Researcher: The target is a DUF305 domain-containing protein from Alphaproteobacteria: MQNYRIDNLHPEISMKPALLAAFLLAPLPLLAQEADHSGHMMHGNESPATMAFMEANMKMHGAMEIEYTGDADIDFVRGMIAHHQGAIDMARVVLEHGDDPEVKKLAEEIIAAQESEIRWMTEWLEKNGG

The starting antibody Fv is: VH: QVQLQESGPGLVKPSETLSLTCTVSGFPISLDDWHWVRQAPGKGLEWLGVIAPGGGKKYNTPFTSRLTISVDTSKNQFSLKLSSVTAADTAVYYCARLTGAEDHHWGQGTLVTVSS VL: EIVLTQSPDFQSVTPKEKVTITCRASQTVNFFLHWYQQKPDQSPKLLIKHARILESGIPSRFSGSGSGTDFTLTINSLEAEDAATYYCQQSFKYPFTFGQGTKLEIK

A model of the two together, with the target as the first chain:
């Protein structure tokens, strides 16, 4: 629904590379496959899973509309917390509505990794005035 | 189970700041959006605003100049401050979790009366 | 801002009868419309999510329908415990908004 600018993801990357790399790569492939999974559902936007995915997406876009401070570290961390929560929300949708055990295992791994990164980022903001 | 509980003074003088805290148990506050809603006596529900993970905020239009919502992740709490209150701000205030794949949750509500 | 208008504002109903409450949105909310029940001195309780999905633990006599701008909450065979005020709420666009409420009483 809402437009969201991606240019705020231009990172002034001072974070540990492993944390950032895991952060950026995990959620996107899952989203692309969701539009195709409803093959026997007549209208994708009418299924409970589709409604939940749309709500998660709208929620994430709203959360990513942060007020930028001009400090690239703070702005990156705040935006990435919101982005990670969107990925977690989508993973929870597939845990509730999906059937494929391999996809569900991926979703559990995404949740665990991104919750850990959100905790780190949240603590970093508390320590650094964000 | 996730539980939300409002706390704060039940009486606030006109022109002062109404301040409430919501304590969330059973779920990490950094992992969801958290809302404030109020209900004046005998009236309907009015959405005040939301704070998201990472600190993104949205306020209902009439409150944009008076409302501040904040989060304290170390205490797993989020808070509401409403400045320059009048008798029209007398209401039951609810903290709530209103969206997502998980169930909605509401606090039990706390009445705040604005009176001299 | 998306205005939600409920109808009726008040209804006195005999037990076992069917009750229909409508909610009309001033612009589309797609299916992001939710129904709450609120009893005196209690928090709102979610009944129906996304226009038509019945929440866990809610009796099957409650159902919801509609999408876009026109929504209906139905109680098939009213029970005495259903006396309450009912609200619709949209989560399609900030600010979130509620209908003005529908109060049901038992005759």
């Amino acid at each position: 629904m809402q437009n969201y600018r991606i240019d705020n993801l231009h990172p002034e990357i001072s974070m540990k590379p492993a944390l950032l790399a895991a952060f950026l790569l995990a959620p996107l492939p899952l989203l692309a496959q969701e539009a195709d999974h409803s093959g026997h559902m007549m209208h994708g936007n009418e299924s409970p899973a589709t409604m939940a995915f749309m709500e998660a997406n709208m929620k994430m876009h709203g959360a990513m509309e942060i007020e930028y401070t001009g400090d690239a570290d703070i702005d990156f961390v705040r935006g990435m917390i919101a982005h990670h929560q969107g990925a977690i929300d989508m993973a929870r949708v597939v845990l509730e509505h999906g059937d494929d055990p391999e996809v569900k295992k991926l979703a559990e791994e995404i949740i665990a990794a991104q919750e850990s990164e959100i905790r780190w980022m949240t603590e970093w903001l508390e320590k650094n005035g964000g | 189970q996730v539980q939300l509980q409002e706390s704060g003074p039940g009486l606030v003088k006109p022109s002062e700041t109404l301040s409430l805290t919501c304590t969330v148990s059973g779920f990490p506050i950094s992992l969801d959006d958290w809302h404030w809603v109020r209900q004046a006596p005998g009236k309907g529900l009015e959405w005040l605003g939301v704070i998201a993970p990472g600190g993104g905020k949205k306020y209902n239009t009439p409150f944009t100049s008076r409302l501040t919502i904040s989060v304290d992740t170390s205490k797993n709490q989020f808070s509401l401050k409403l400045s320059s209150v009048t008798a029209a701000d007398t209401a039951v205030y609810y903290c709530a979790r209103l969206t997502g794949a998980e169930d909605h949750h509401w606090g039990q509500g706390t009445l705040v009366t604005v009176s001299s | 801002e998306i205005v939600l208008t409920q109808s009726p504002d008040f209804q006195s109903v005999t037990p076992k009868e069917k009750v229909t409450i409508t909610c009309r949105a001033s612009q589309t909310v797609n299916f992001f419309l939710h129904w709450y029940q609120q009893k005196p001195d209690q928090s709102p309780k979610l009944l129906i999510k996304h226009a038509r999905i019945l929440e866990s633990g809610i009796p099957s006599r409650f159902s919801g329908s509609g999408s876009g701008t026109d929504f209906t909450l139905t109680i098939n065979s009213l029970e005495a415990e259903d006396a309450a005020t009912y609200y619709c709420q949209q989560s399609f666009k900030y600010p979130f908004t509620f209908g003005q409420g529908t109060k049901l009483e038992i005759k």

Modeller: All structures and binding outcomes here are computed predictions, not measurements.

Researcher: Numbering each chain sequentially, what does heavy S30I do? This CDR-H1 serine only grazes target Gln85, Ile118 and Thr122.

Modeller: The mutant ranks higher and becomes the baseline. Isoleucine rests against target Ile118, Arg119 and Thr122. Covering this helix with a hydrophobic side chain probably outweighs two lost contacts, heavy Phe27 with target Arg92 and heavy Pro53 with target Gln85.

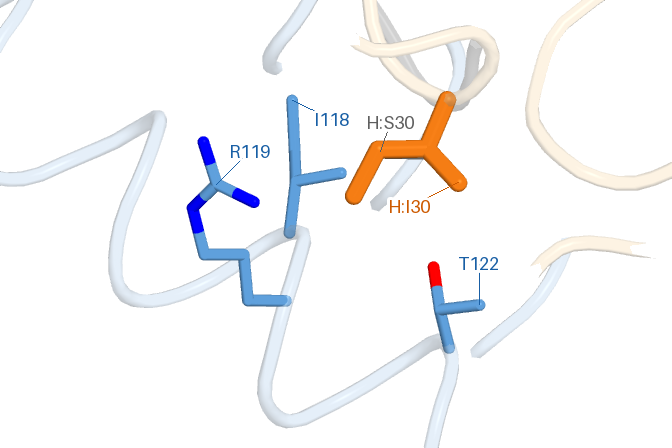
Heavy S30I, with the old side chain gray, the new one orange, and target Ile118, Arg119 and Thr122 blue. Each close-up shows one of several predicted models, with close polar atoms joined by dashes; the discussion ignores those that don't recur across predictions.

Researcher: Light Phe32, in CDR-L1, lies against target Met54, Glu55 and Met58. How does F32Y fare?

Modeller: Predicted binding is weaker, so phenylalanine stays. Tyrosine hydrogen-bonds to the backbone of target Met51 and Glu55, but its packing moves from Met58 to Met51. This methionine-rich patch seems to prefer a wholly nonpolar ring.

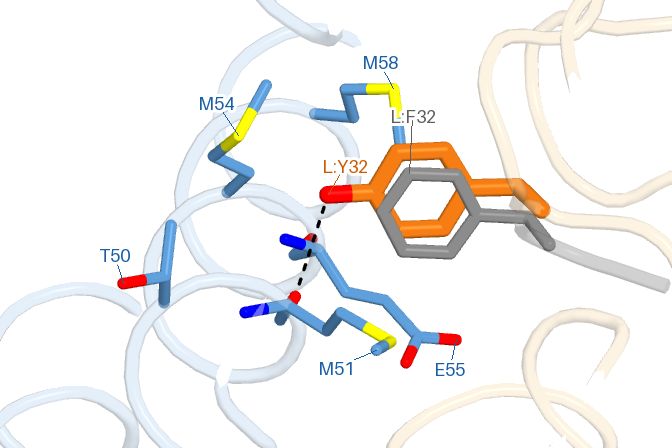
Light F32Y beside target Met51, Met54, Glu55 and Met58.

Researcher: What about heavy I30M, replacing the isoleucine that meets target Ile118, Arg119 and Thr122?

Modeller: It ranks about the same, and the baseline keeps isoleucine. Methionine retains only the contact with target Ile118, which suggests that hydrophobic contact there is what matters most.

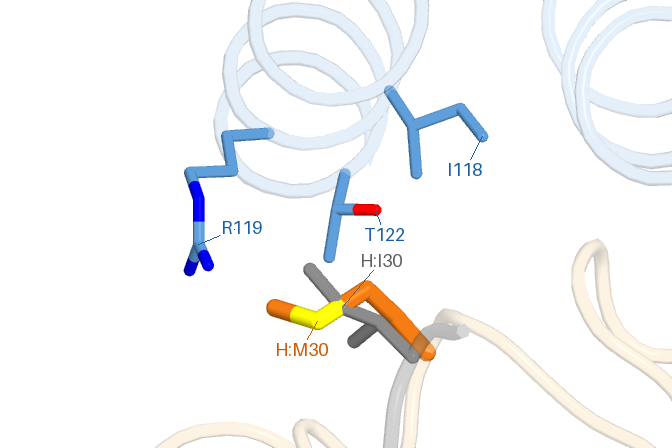
Heavy I30M with target Ile118, Arg119 and Thr122.

Researcher: In CDR-H2, heavy Gly54 brushes target Ile66, Arg78 and Ile81. What happens with G54V?

Modeller: That mutant ranks far worse and is dropped. Valine reaches target Ile81, but heavy Leu31 loses its hold on target Gln85 and Ile118, and heavy Ala52 leaves target Ala63. A branched side chain probably crowds the site or distorts a turn that needs glycine.

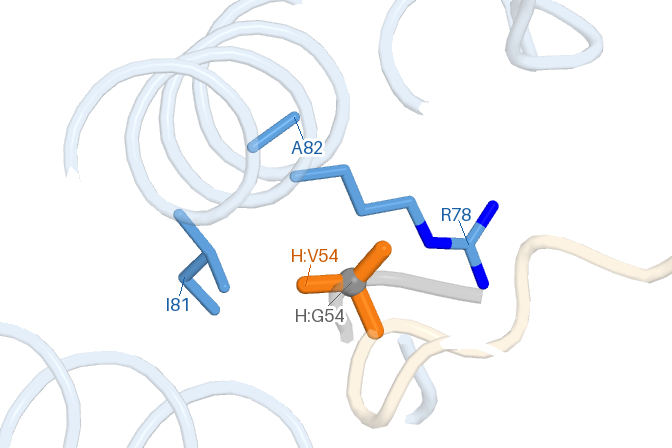
Heavy G54V near target Arg78, Ile81 and Ala82.

Researcher: And heavy G56T, in the same loop? That glycine makes only faint contact with target Ala63, Glu65 and Ile66.

Modeller: Predicted binding is stronger, and the replacement joins the baseline. Threonine sits against target Ala63 and hydrogen-bonds to its backbone, while heavy Pro53 regains target Gln85. A small polar side chain likely suits this helix end, where backbone groups often lack partners.

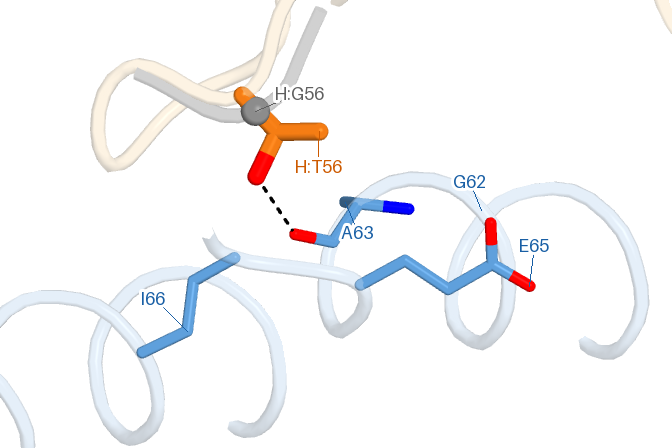
Heavy G56T with target Gly62, Ala63, Glu65 and Ile66.

Researcher: Light Arg52, in CDR-L2, hydrogen-bonds to the backbone of target Glu46. What does R52S do?

Modeller: The ranking is essentially unchanged, and arginine stays. Serine gives up the bond and merely skims target Met51, so that link to a target loop appears to contribute little.

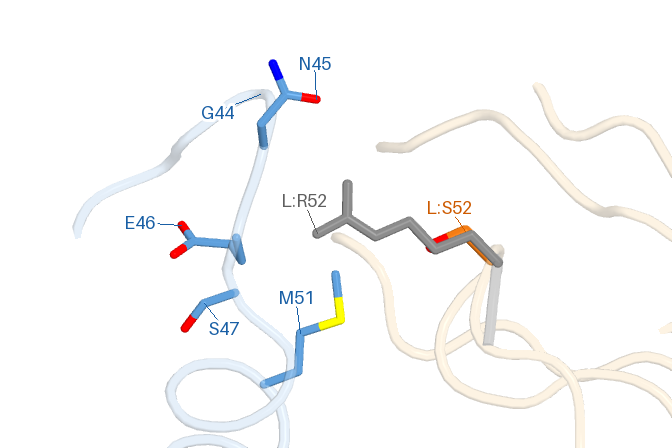
Light R52S near target Asn45, Glu46, Ser47 and Met51.

Researcher: Heavy Pro53, in CDR-H2, leans on target Gln85. How does P53H compare?

Modeller: It ranks lower and is set aside. Histidine trades that contact for target Ile81 and Thr122, with a hydrogen bond to the latter. These gains may not repay the loss of proline's compact, loop-stiffening ring.

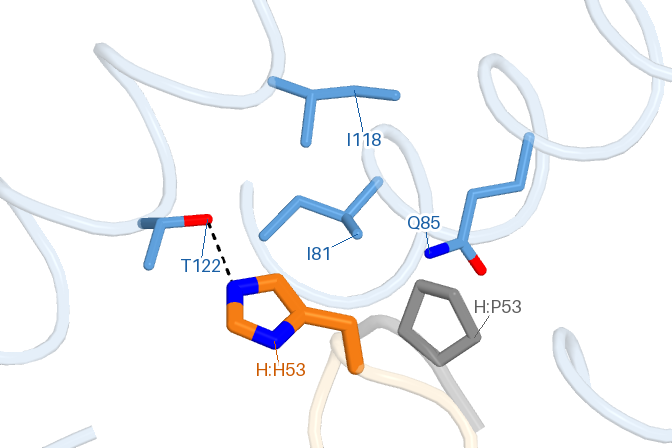
Heavy P53H among target Ile81, Gln85, Ile118 and Thr122.

Researcher: What if that proline against target Gln85 becomes leucine, heavy P53L?

Modeller: Predicted binding is much weaker, so proline remains. Leucine meets target Ile81, but heavy Leu31 parts from target Ile118, heavy Ala52 from target Ala63, and light Arg52 from target Glu46. Losses in both chains suggest that the bulkier residue disturbs how the antibody sits.

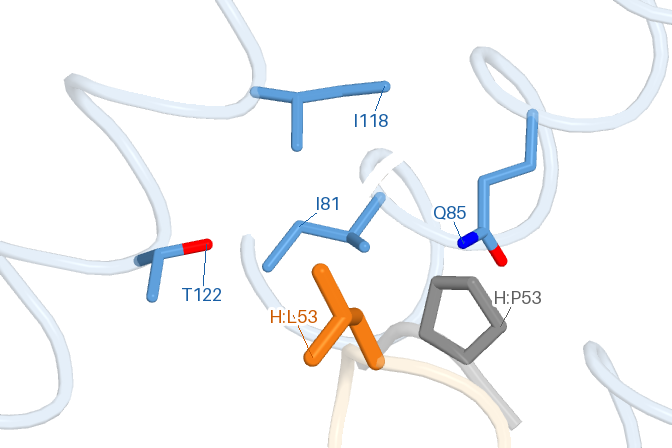
Heavy P53L with target Ile81, Gln85, Ile118 and Thr122.

Researcher: How about heavy L31R + light H50K? Heavy Leu31, in CDR-H1, touches target Glu115 and Ile118, and its backbone bonds to target Gln85. Light His50, in CDR-L2, touches target Met51 and hydrogen-bonds to target Glu55.

Modeller: The pair ranks better, and both enter the baseline. Heavy Arg31 keeps leucine's contacts and adds a salt bridge to target Glu115, plus packing and another hydrogen bond with target Gln85, though it lies near the like-charged target Arg92. Light Lys50 stays on target Met51 and forms a salt bridge with target Glu55. Meanwhile, heavy Ile30 exchanges target Arg119 for Ile81, and heavy Asp33 leaves target Lys59. Pairing positive charges with the two glutamates plausibly explains the gain, but neither replacement can be credited alone.

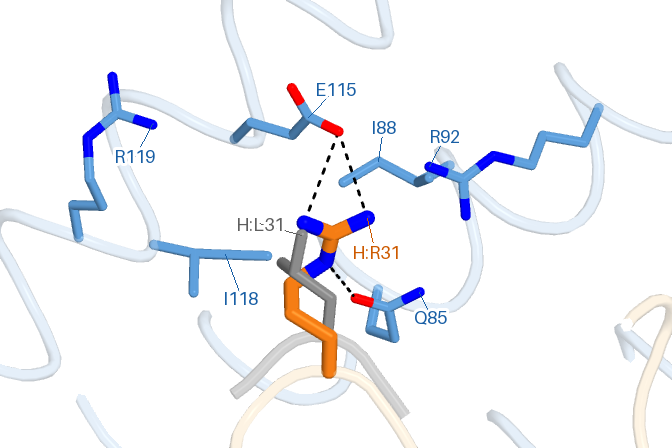
Heavy L31R with target Gln85, Arg92, Glu115 and Ile118.

Researcher: The backbone of heavy Gly100, in CDR-H3, hydrogen-bonds to target Glu55. What comes of G100K?

Modeller: It is expected to hurt, so glycine stays. The backbone bond disappears, and lysine hardly reaches target Glu55 or Lys59. Glycine may permit a close approach that a side chain prevents.

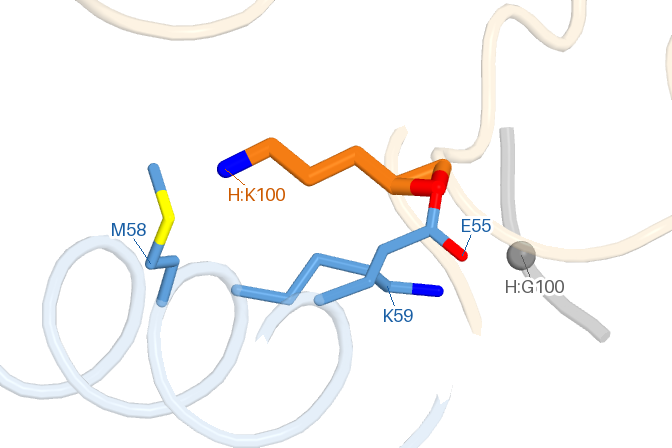
Heavy G100K beside target Glu55, Met58 and Lys59.

Researcher: And light K50R, where lysine contacts target Met51 and pairs with target Glu55?

Modeller: Predicted binding is about level, and lysine is retained. Arginine preserves both interactions and also touches target Ala52. Either positive side chain seems able to do the job.

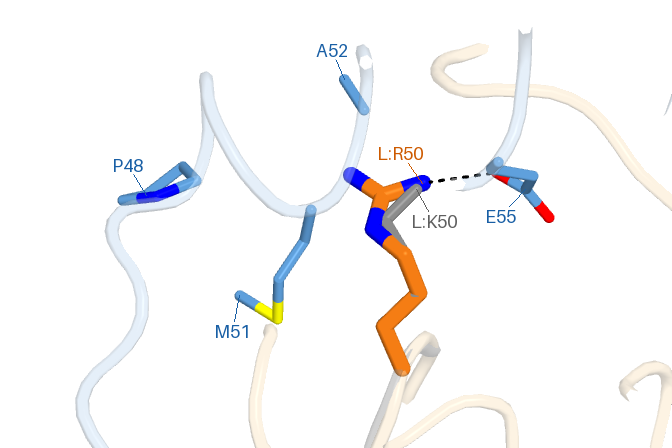
Light K50R, with the old binder laid onto the new pose, near target Pro48, Met51, Ala52 and Glu55.

Researcher: What does heavy T56H + light I53F do? Heavy Thr56 touches target Ala63 and bonds to its backbone, while light Ile53, in CDR-L2, rests on target Met51.

Modeller: This mutant ranks far lower, and neither replacement is kept. Histidine holds the bond to target Ala63 but loses the packing, and phenylalanine covers target Pro48 and Met51. The antibody also shifts. Heavy Ile30 swaps target Ile81 for Glu115, and heavy Arg31 loses its side-chain contacts with target Gln85 while picking up target Arg92 and Ile111. Added bulk probably forces the move, though either ring, or both, could be responsible.

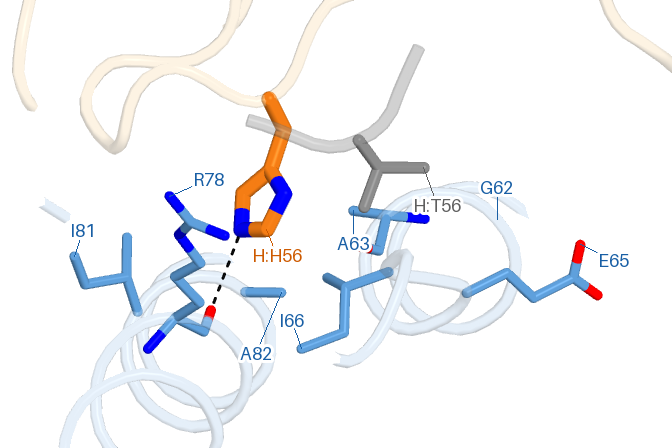
Heavy T56H near target Gly62, Ala63, Glu65 and Ile66.

Researcher: Heavy Pro53 still lies against target Gln85. How does P53L fare on the present baseline?

Modeller: Again it ranks far worse and is dropped. Leucine now touches target Ala82 and Gln85, heavy Ile30 gains target Thr122, and light Lys50 adds packing with target Glu55. However, two backbone hydrogen bonds go, from heavy Arg31 to target Gln85 and from heavy Gly100 to target Glu55. This supports the idea that proline helps seat the surrounding loops.

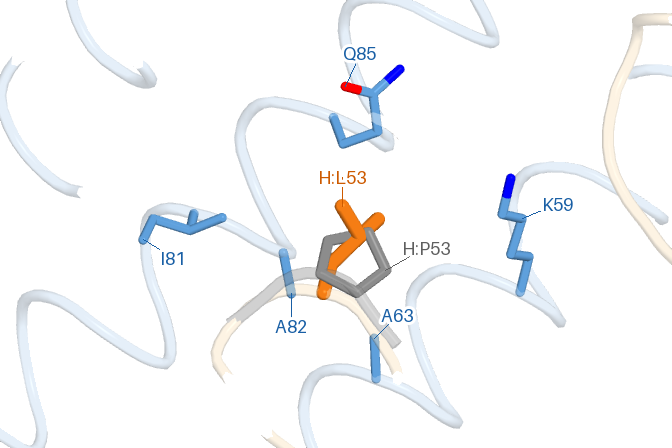
Heavy P53L beside target Ala63, Ile81, Ala82 and Gln85.

Researcher: What about heavy G100E + light R52S? The glycine's backbone bonds to target Glu55, and the arginine bonds to the backbone of target Glu46.

Modeller: Predicted binding is weaker, and the baseline stands. Glutamate forms a salt bridge with target Lys59 but sits near the like-charged target Glu55, without the backbone bond. Serine finds no lasting partner. Heavy Ile30 also loses target Ile118, and light Ile53 loses target Met51. Since light R52S alone is neutral on an earlier baseline, heavy G100E is the likelier cause. With lysine also unfavorable there, losing glycine may matter more than charge.

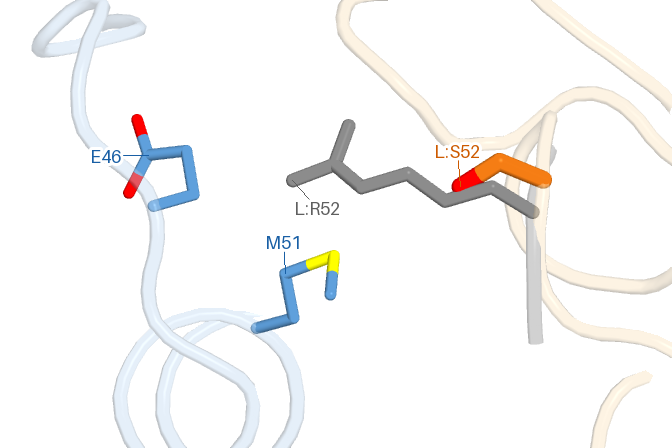
Light R52S with target Glu46 and Met51.

Researcher: Which design ranks highest overall?

Modeller: The one carrying heavy S30I + L31R + G56T and light H50K, which ranks far better than the start and has a confidently predicted interface: VH: QVQLQESGPGLVKPSETLSLTCTVSGFPIIRDDWHWVRQAPGKGLEWLGVIAPGGTKKYNTPFTSRLTISVDTSKNQFSLKLSSVTAADTAVYYCARLTGAEDHHWGQGTLVTVSS VL: EIVLTQSPDFQSVTPKEKVTITCRASQTVNFFLHWYQQKPDQSPKLLIKKARILESGIPSRFSGSGSGTDFTLTINSLEAEDAATYYCQQSFKYPFTFGQGTKLEIK

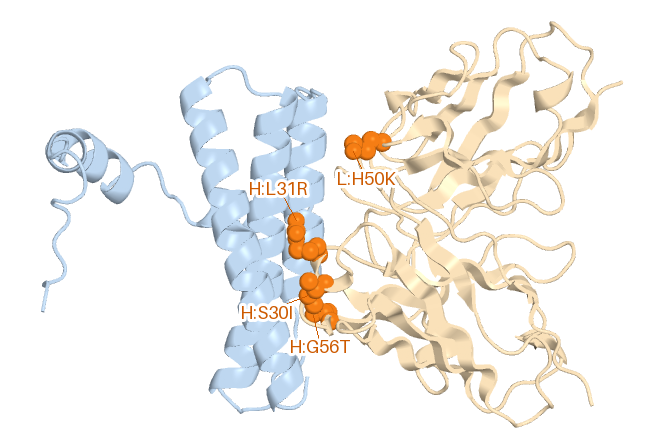
The whole final complex, target pale blue and binder pale orange, with side chains that differ from the start as orange spheres.

Researcher: So what does this target want from a binder?

Modeller: The predictions favor a hydrophobic residue at heavy position 30 against target Ile118, and threonine at heavy 56 against target Ala63. They also favor, as a pair, arginine at heavy 31 facing target Glu115 and Gln85, and lysine or arginine at light 50 facing target Glu55.

Light Phe31, Phe32 and Phe92 cover the target's methionines, with phenylalanine preferred over tyrosine at light 32. The modelled interface also includes salt bridges from heavy Asp32 to target Lys59 and heavy Lys58 to target Glu65, and a hydrogen bond from heavy Thr73 to target Glu126, though no mutant tests these. Light Arg52 appears dispensable.

The predictions argue against larger residues at heavy Pro53, Gly54 and Gly100, and against placing rings at heavy 56 and light 53 together. Such replacements often gain a local contact while costing others across the interface.